# A nanobody interface with a NIPSNAP family protein

The target was a NIPSNAP family protein from Actinomycetes.

Target sequence: MLTELRTYRCAPGRREEWLTLFHEVVLPFMASRGMVVVASYIDETDPDVHVWLRRFDDEAHRAKVHEAVYQDPTWKNEIVPRTKGLVVRERIEVRRLVPTSGSPLR

Starting nanobody, numbered sequentially along the chain: QVQLVETGGGLVQPGGSLKLSCAASGSSFSDLSFGWYRQAPGKQRELVATMYGNYSIDSEDSVKGRFTISRDNAKNTVYLQMNSLKPEDTAVYYCNAEDKFFGDERYWGQGTQVTVSS

Here is the predicted structure of the unmutated complex.
């Protein structure tokens, strides 16, 4: 199992707009092409921060899912353009995680 | 719109070290995540090291502790330090970049040959 912990900082005042797009459009599309999104959180006190986790079986599975989702014309032509300006790209942080043997979430 | 050029490959003896470089041009370097992959003859391309933010992560057990990815933001360059090289490390090594937002835009260099042989 491979989990990516993705920390996004939204442009000031744009987090609600981003979350709406994320949950109503991005997430359903990614799920329809086999991507597993495990969790989605906002920071309790920082109004710009969104944290979410996606999970893959391994690196080969990650590559396959990326192809299925991100090479699709709907993603490229309809979804990506709607994301412009919502998240500060240079402030994105990603950590690659593997579960501990006793982890309740795998 | 992103171009990646690998250098630093070559012939090295077992137990030796080699440092690969990947020069990136085109887009903002800070908007990209980087990884190193390799492909040996007759095998599928595999991830050997990746870098998210400021953290280096080895993904392959066979290279764990021997290979270290790093970046120099002032030079728009990513490195792969390879130590304790073994004949099974012989492969074409590729630099890969992904857009940080989803990893949805992916870019590849042309590759650089590493040969570990006496």
């Amino acid at each position: 199992m491979l989990t990516e912990l993705r920390t996004y900082r939204c442009a000031p005042g744009r987090r609600e707009e981003w979350l709406t797009l994320f949950h109503e459009v991005v997430l359903p599309f990614m799920a329809s092409r086999g991507m597993v999104v495990v969790a989605s959180y906002i920071d309790e006190t920082d109004p710009d921060v969104h944290v979410w986790l996606r999970r893959f079986d391994d690196e080969a599975h990650r590559a396959k899912v990326h192809e299925a989702v991100y090479q699709d014309p709907t993603w490229k032509n309809e979804i990506v353009p709607r994301t412009k300006g919502l998240v500060v790209r240079e402030r994105i942080e990603v950590r690659r995680l593997v579960p501990t043997s006793g982890s309740p979430l795998r | 719109q992103v171009q990646l050029v690998e250098t630093g490959g070559g012939l090295v003896q077992p137990g030796g070290s080699l440092k690969l470089s990947c020069a990136a041009s085109g887009s903002s370097f800070s908007d990209l995540s980087f990884g190193w992959y390799r492909q040996a003859p007759g095998k599928q391309r595999e991830l050997v090291a990746t870098m998210y933010g400021n953290y280096s992560i080895d993904s392959e057990d066979s290279v764990k502790g021997r290979f270290t990815i790093s970046r120099d933001n002032a030079k728009n360059t990513v490195y792969l330090q390879m130590n304790s090289l073994k004949p099974e490390d012989t492969a074409v090594y590729y630099c890969n970049a992904e857009d940080k937002f989803f990893g949805d835009e992916r870019y590849w260099g042309q590759g650089t040959q590493v040969t570990v042989s006496s």

All structures and binding outcomes described here were predicted by computation, and none was measured in an assay.

## The binder's three loops

The first mutant changed Asp31 to Gln in CDR1, Gly53 to Asp in CDR2 and Asp104 to Glu in CDR3, and predicted affinity rose. Asp31 had lain near the like charge of target Glu90, whereas the neutral Gln31 rested against that residue and its neighbour Arg89. Asp53 made no lasting contact, and Glu104 kept the packing on target Tyr70 and the hydrogen bond to Trp75.

Elsewhere, binder Phe102 reached target Met30 and the Gly103 backbone bonded to target His66, while binder Tyr37 and Asp99 lost their links to target Glu59 and Arg89, respectively. Relief of charge repulsion was a plausible cause of the gain, although no substitution was tested alone. This mutant became the current lead.

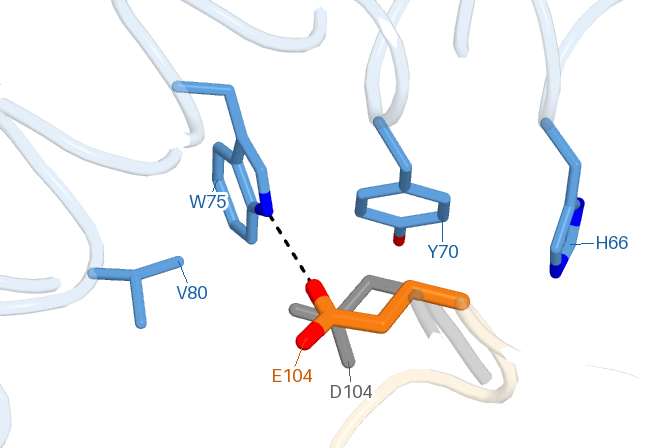
Asp104 to Glu near target His66, Tyr70 and Trp75, with the old side chain in gray, the new one in orange and target residues in blue. The close-ups each come from a single predicted structure, whose polar contacts are dashed; the description keeps to bonds found in a majority of the models.

Changing Tyr52 to Arg and Asp53 to Leu in CDR2, with Gly103 to Glu in CDR3, was predicted to destabilize the complex severely. In the current lead, Tyr52 lay against target Val94 and Gly103 bonded to target His66. The mutant could not be placed reliably, so its contacts were unknown. Glycine may have allowed a tight fit or backbone turn unavailable to glutamate.

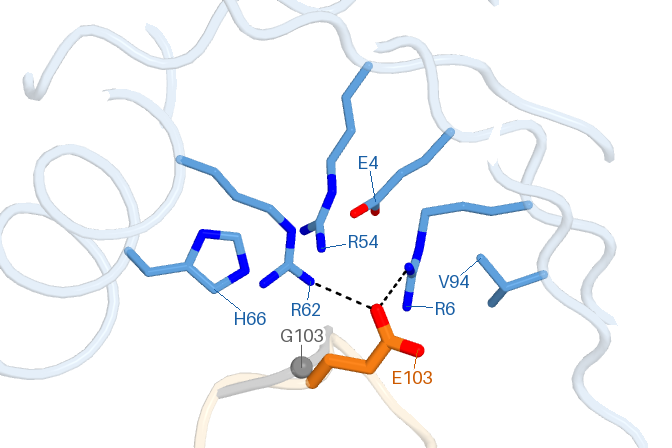
Gly103 to Glu, with target Arg6, Arg54, Arg62 and His66.

## The CDR3 tip and the target pocket

Predicted affinity fell sharply when Ser30 to His in CDR1 was combined with Lys100 to His and Phe101 to Met in CDR3. Position 30 only grazed target Glu90 before and after. His100 kept the backbone bond to target Arg6 but lost lysine's hydrogen bond to the Glu90 backbone. Phe101 had filled a pocket lined by target Tyr8, Trp18, Thr83, Val87, Arg89 and Ile92, and methionine reached all but Thr83. These modest differences did not readily explain so large a loss.

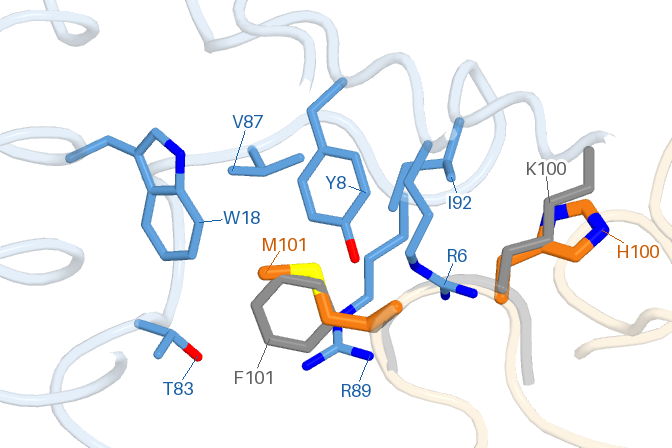
Phe101 to Met and Lys100 to His, with target Arg6, Tyr8, Trp18 and Ile92.

The mutant carrying Asp53 to Gly and Phe101 to Glu had far lower predicted affinity than the current lead. Position 53 remained without a stable partner. Glu101 preserved the backbone bonds to target Arg6 and Tyr8 and formed a salt bridge with Arg89, but no longer packed against Tyr8, Trp18, Thr83 or Val87. A charge pair was apparently a poor exchange for filling this largely nonpolar pocket.

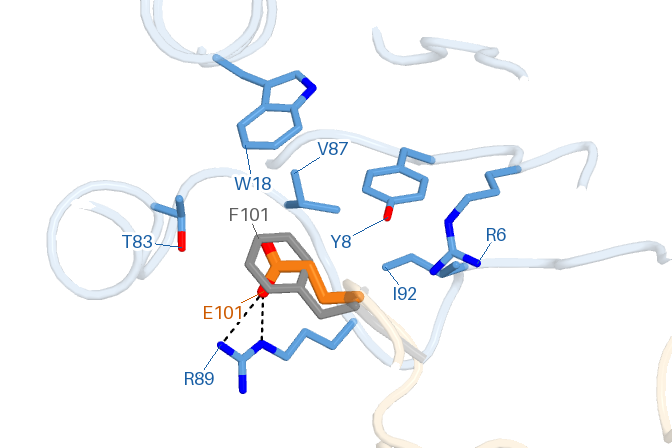
Phe101 to Glu, with target Tyr8, Trp18, Val87 and Arg89.

Pairing Tyr52 to Arg with Lys100 to Ser also lowered predicted affinity greatly. Residue 52 shifted from target Val94 to Arg95, bringing positive side chains together. Ser100 bonded to the backbone of target Arg89 instead of Glu90, and binder Glu104 lost its hydrogen bond to target Trp75. Either the new charge or the loss of lysine could have been responsible.

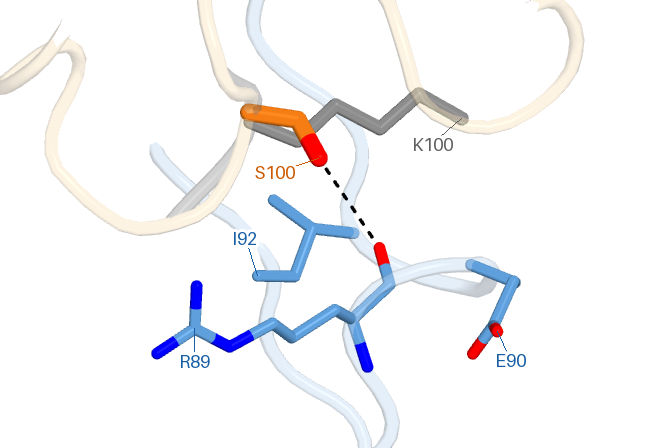
Lys100 to Ser, with target Arg89, Glu90 and Ile92.

Within CDR3, Lys100 to Pro, Phe102 to Leu and Glu104 to Gly were together predicted to destabilize the complex strongly. No dependable binding geometry emerged. In the current lead, Phe102 nestled among target Trp18, Val26, Met30, Trp52, Tyr70 and Trp75, a space that leucine might fill less well. Proline also removes a backbone hydrogen-bond donor, and glycine at 104 leaves no side chain to meet target Tyr70 and Trp75.

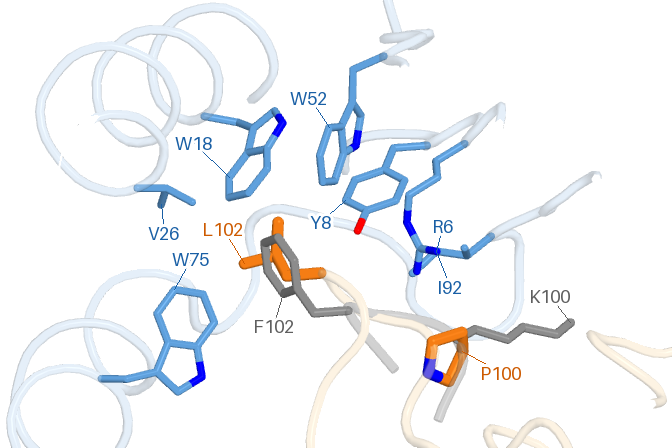
Phe102 to Leu and Lys100 to Pro, with target Arg6, Trp18, Val26, Trp52 and Trp75.

With Phe102 to Glu as the only substitution, predicted affinity fell. The glutamate abandoned the aromatic cluster to lie against target Val80 and form a salt bridge with Arg89. The binder shifted, and its Phe101 and Gly103 lost their backbone bonds to the target. The cost of burying a charge among hydrophobic residues probably drove this rearrangement.

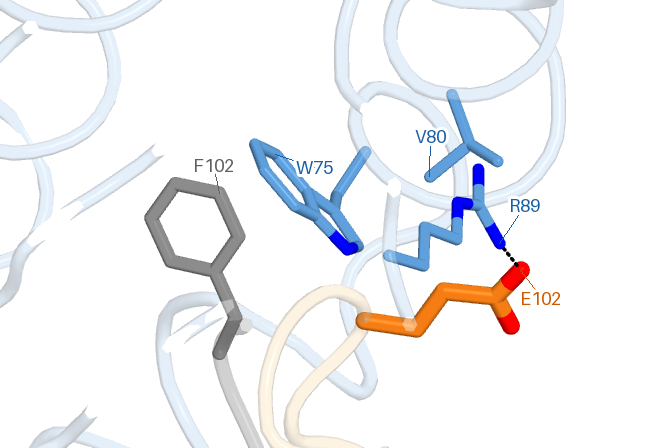
Phe102 to Glu, with the old binder laid onto the new pose beside target Trp75, Val80 and Arg89.

A mutant combining Tyr52 to Leu, Phe101 to Tyr and Glu104 to Arg showed a large drop in predicted affinity. Its placement was too uncertain to reveal a cause. The added hydroxyl in the pocket around binder residue 101 and the charge reversal beside target Tyr70 and Trp75 were both possibilities.

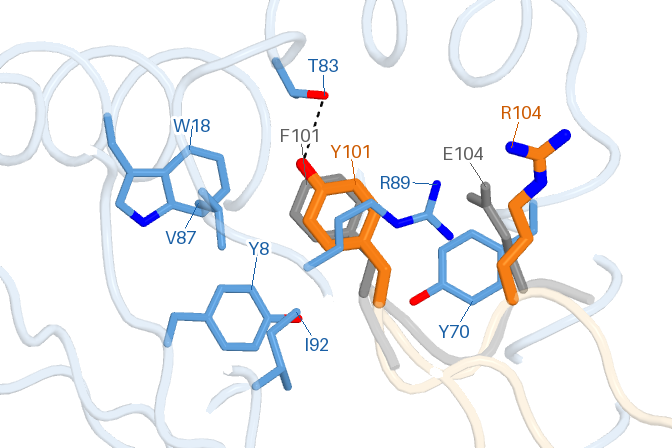
Phe101 to Tyr and Glu104 to Arg, with target Tyr8, Trp18, Tyr70 and Thr83.

Predicted affinity was lower with Tyr52 to Gln and Phe101 to Thr. Gln52 lay against target Arg95 rather than Val94. Thr101 retained the backbone bonds and added a hydrogen bond to target Arg89, but reproduced none of the ring's packing, and binder Phe102 lost touch with target Trp18. Threonine seemed too small and polar for the pocket.

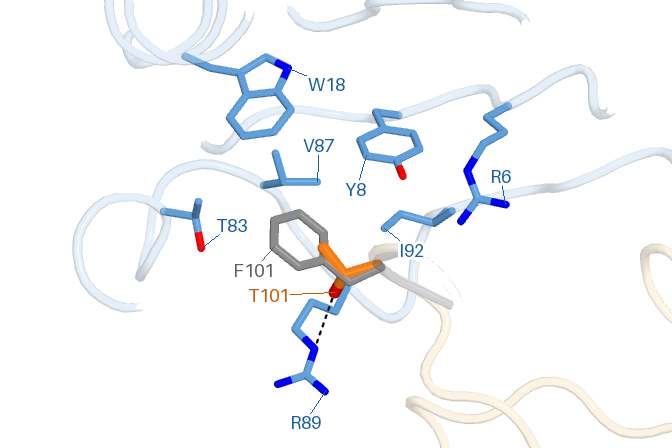
Phe101 to Thr, with target Arg6, Tyr8, Trp18 and Arg89.

## The target's Arg89 to Arg96 segment and its surroundings

In CDR2, Tyr52 to Asn and Asp58 to Asn left predicted affinity essentially unchanged. Asn52 stayed against target Val94 and bonded to its backbone, while Asn58 turned a glancing contact with target Arg96 into a hydrogen bond to that residue's backbone. Binder Gly103 lost its bond to target His66. New hydrogen bonds often merely replace bonds to water, which may explain the lack of benefit, and the current lead was retained.

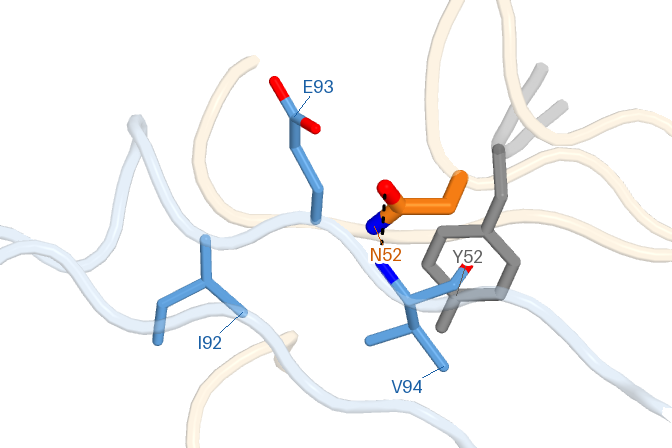
Tyr52 to Asn, with target Ile92, Glu93 and Val94.

The combination of Tyr52 to Met, Lys100 to Arg and Phe101 to Met roughly matched the current lead in predicted affinity and was not adopted. Met52 touched target Val94 and Arg96, Arg100 bonded to the backbone of target Ile92, and Met101 again occupied most of the pocket. Methionine was therefore tolerable at 101 in this setting. That cast suspicion on His100 in the earlier methionine mutant, although the accompanying substitutions also differed.

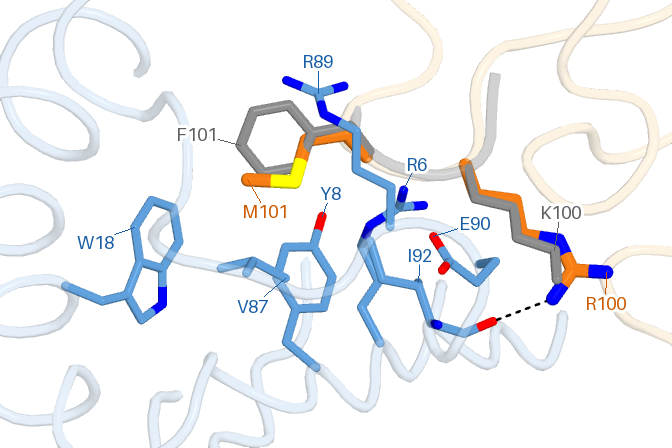
Phe101 to Met and Lys100 to Arg, with target Tyr8, Trp18, Glu90 and Ile92.

Together, Tyr52 to Trp, Lys100 to Leu and Phe101 to Tyr were predicted to destabilize the complex markedly. Trp52 spanned target Val94 and Arg96. Leu100 packed against target Ile92 and Val94 but could not replace lysine's side-chain hydrogen bond. Tyr101 bonded to target Thr83 while losing Trp18, and binder Phe102 parted from target Trp18 and Met30. The hydroxyl may have unsettled both rings, though its effect could not be separated from the loss of lysine.

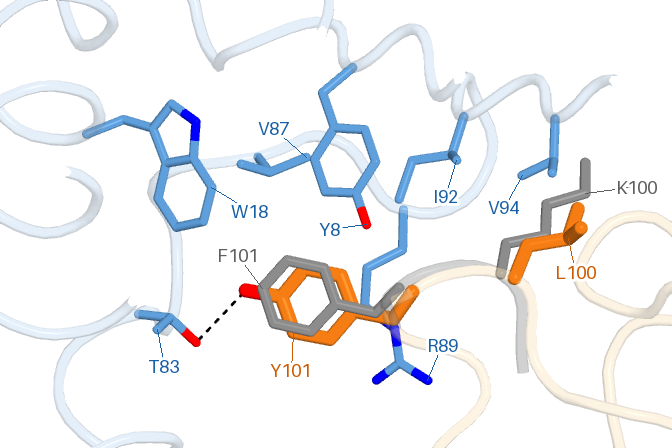
Phe101 to Tyr and Lys100 to Leu, with target Trp18, Thr83, Ile92 and Val94.

On its own, Ser30 to Asn made no appreciable difference to predicted affinity. Both side chains only brushed target Glu90, as expected of a peripheral CDR1 position, and serine was kept.

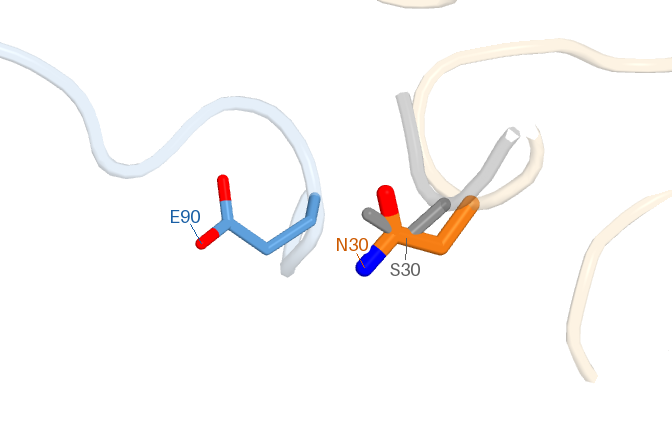
Ser30 to Asn beside target Glu90.

Predicted affinity fell steeply with Tyr52 to Phe, Glu98 to Asp and Gly103 to Tyr. The model offered no trustworthy arrangement of this complex. Glu98 in CDR3 had formed a salt bridge with target Arg62, which the shorter aspartate might struggle to reach. This mutant and the earlier one lacking Gly103 both pointed to limited room near target His66, but neither isolated that position.

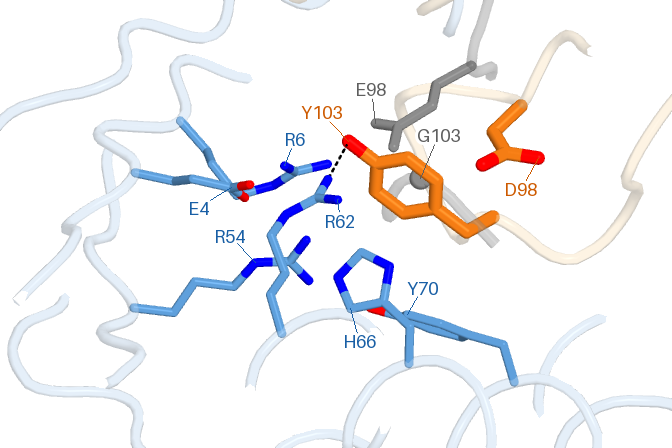
Gly103 to Tyr and Glu98 to Asp, with target Arg54, Arg62, His66 and Tyr70.

Introducing Ser30 to Leu, Asp53 to Leu and Lys100 to Leu lowered predicted affinity. Leu30 skimmed target Glu90, and Leu53 skimmed Glu90 and Ile92, so neither found much to pack against. Leu100 held on to target Arg6 and Ile92 but lacked the bond to the Glu90 backbone. The result again suggested a preference for a long, positively charged hydrogen-bond donor at 100.

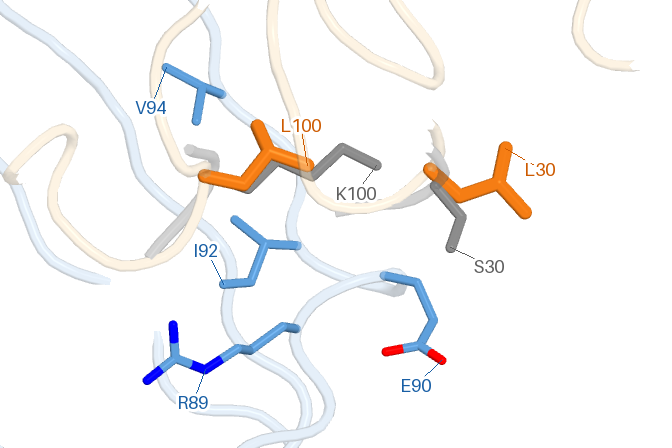
Lys100 to Leu and Ser30 to Leu, with target Arg89, Glu90, Ile92 and Val94.

With Ser30 to Lys and Tyr52 to Trp, predicted affinity held about level, and the current lead stood. Lys30 hardly engaged target Glu90 despite their opposite charges. Trp52 kept target Val94 and added Arg96, while binder Asp53 and Ile57 gained packing on target Glu93 and Arg96, respectively. Since tryptophan was tolerated here, the earlier Trp52 mutant had more likely suffered from its CDR3 substitutions.

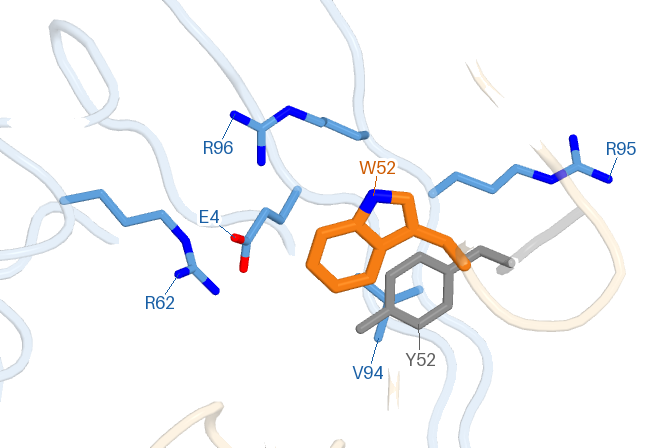
Tyr52 to Trp, with target Val94, Arg95 and Arg96.

## The CDR2 loop and the acidic flanks of CDR3

The single substitution Tyr55 to Gly in CDR2 was predicted to stabilize the complex greatly, and this mutant became the current lead. Neither residue at 55 made a persistent target contact, so the effect appeared indirect. Binder Asp53 now packed against target Glu93 and formed a backbone-to-backbone hydrogen bond with Val94. Binder Gln31 also gained a bond to target Glu90, while Gly103 lost its bond to target His66. Glycine adopts backbone angles that are costly for other residues and may have let CDR2 settle along the target strand.

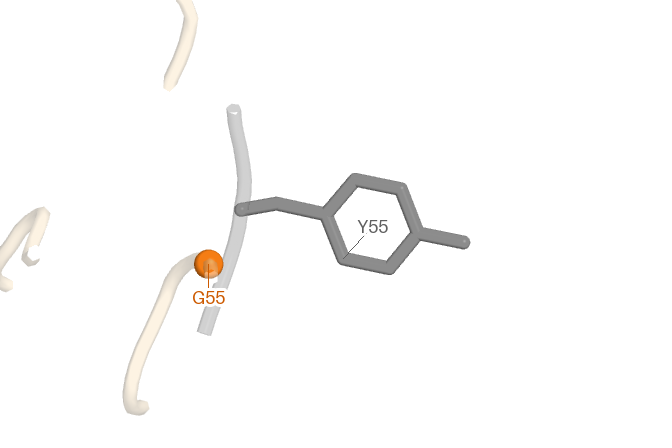
Tyr55 to Gly, with no target residue near enough to be drawn.

On that background, Asp99 to Glu and Glu104 to Asp raised predicted affinity, and both were kept. Asp99 formed a salt bridge with target Arg89 in the current lead, whereas Glu99 scarcely reached it. Asp104 preserved the contacts with target Tyr70 and Trp75, and binder Gln31 lost its hydrogen bond to target Glu90. Binder Phe102, however, gained packing against target Tyr8 and Phe22. Better seating of this ring may have outweighed the polar losses, although neither substitution could be credited alone.

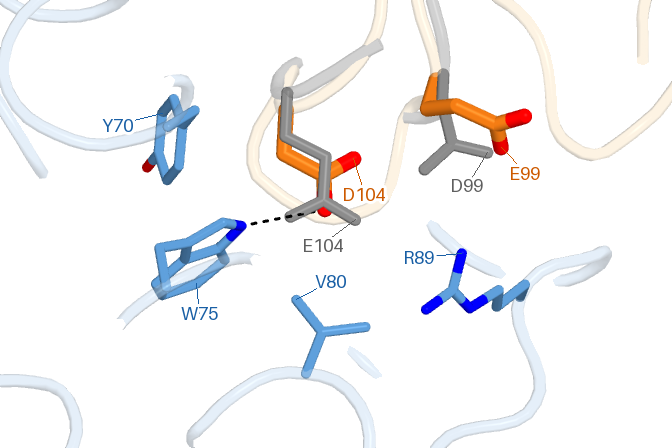
Glu104 to Asp and Asp99 to Glu, with target Tyr70, Trp75, Val80 and Arg89.

## The interface as a whole

That mutant was the best design overall, with a confidently modelled interface and far higher predicted affinity than the starting nanobody. It carried Asp31 to Gln, Gly53 to Asp, Tyr55 to Gly and Asp99 to Glu, while position 104 had returned to aspartate.

Final sequence: QVQLVETGGGLVQPGGSLKLSCAASGSSFSQLSFGWYRQAPGKQRELVATMYDNGSIDSEDSVKGRFTISRDNAKNTVYLQMNSLKPEDTAVYYCNAEEKFFGDERYWGQGTQVTVSS

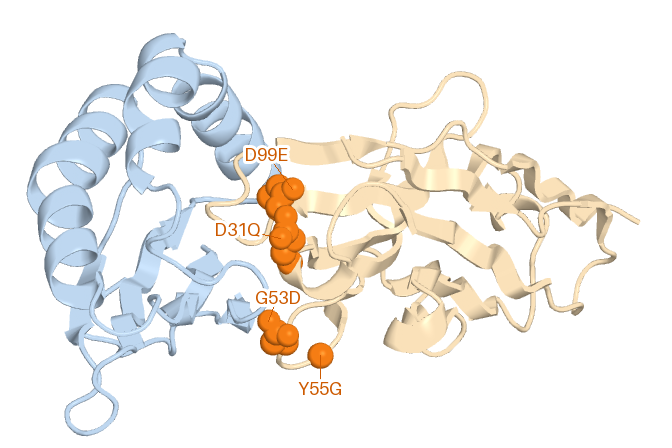
The whole final complex, with the target in pale blue, the binder in pale orange and side chains that differ from the start as orange spheres.

The predictions favored a binder anchored by large hydrophobic side chains at the CDR3 tip. Phe101 filled the pocket bounded by target Tyr8, Trp18, Val87 and Ile92, where methionine was tolerated in one combination. Phe102 occupied the cluster around target Phe22, Trp52, Tyr70 and Trp75 and made backbone hydrogen bonds as well. Around this anchor, the favored designs had lysine or arginine at 100, glycine at 103, an acidic residue at 104 beside target Trp75, and Glu98 paired with target Arg62. Most of these preferences were inferred from combined substitutions.

Outside CDR3, the predictions favored neutral Gln31 beside target Glu90 and glycine at 55, with binder Asp53 and Asn54 bonding to the target backbone at Val94 and Arg96. Positions 30 and 52 accepted several side chains without predicted gain. The models argued against charged or polar replacements for either phenylalanine, loss of the long basic side chain at 100, and added bulk at 103. Where those rings lost their packing, new salt bridges and hydrogen bonds did not restore predicted affinity.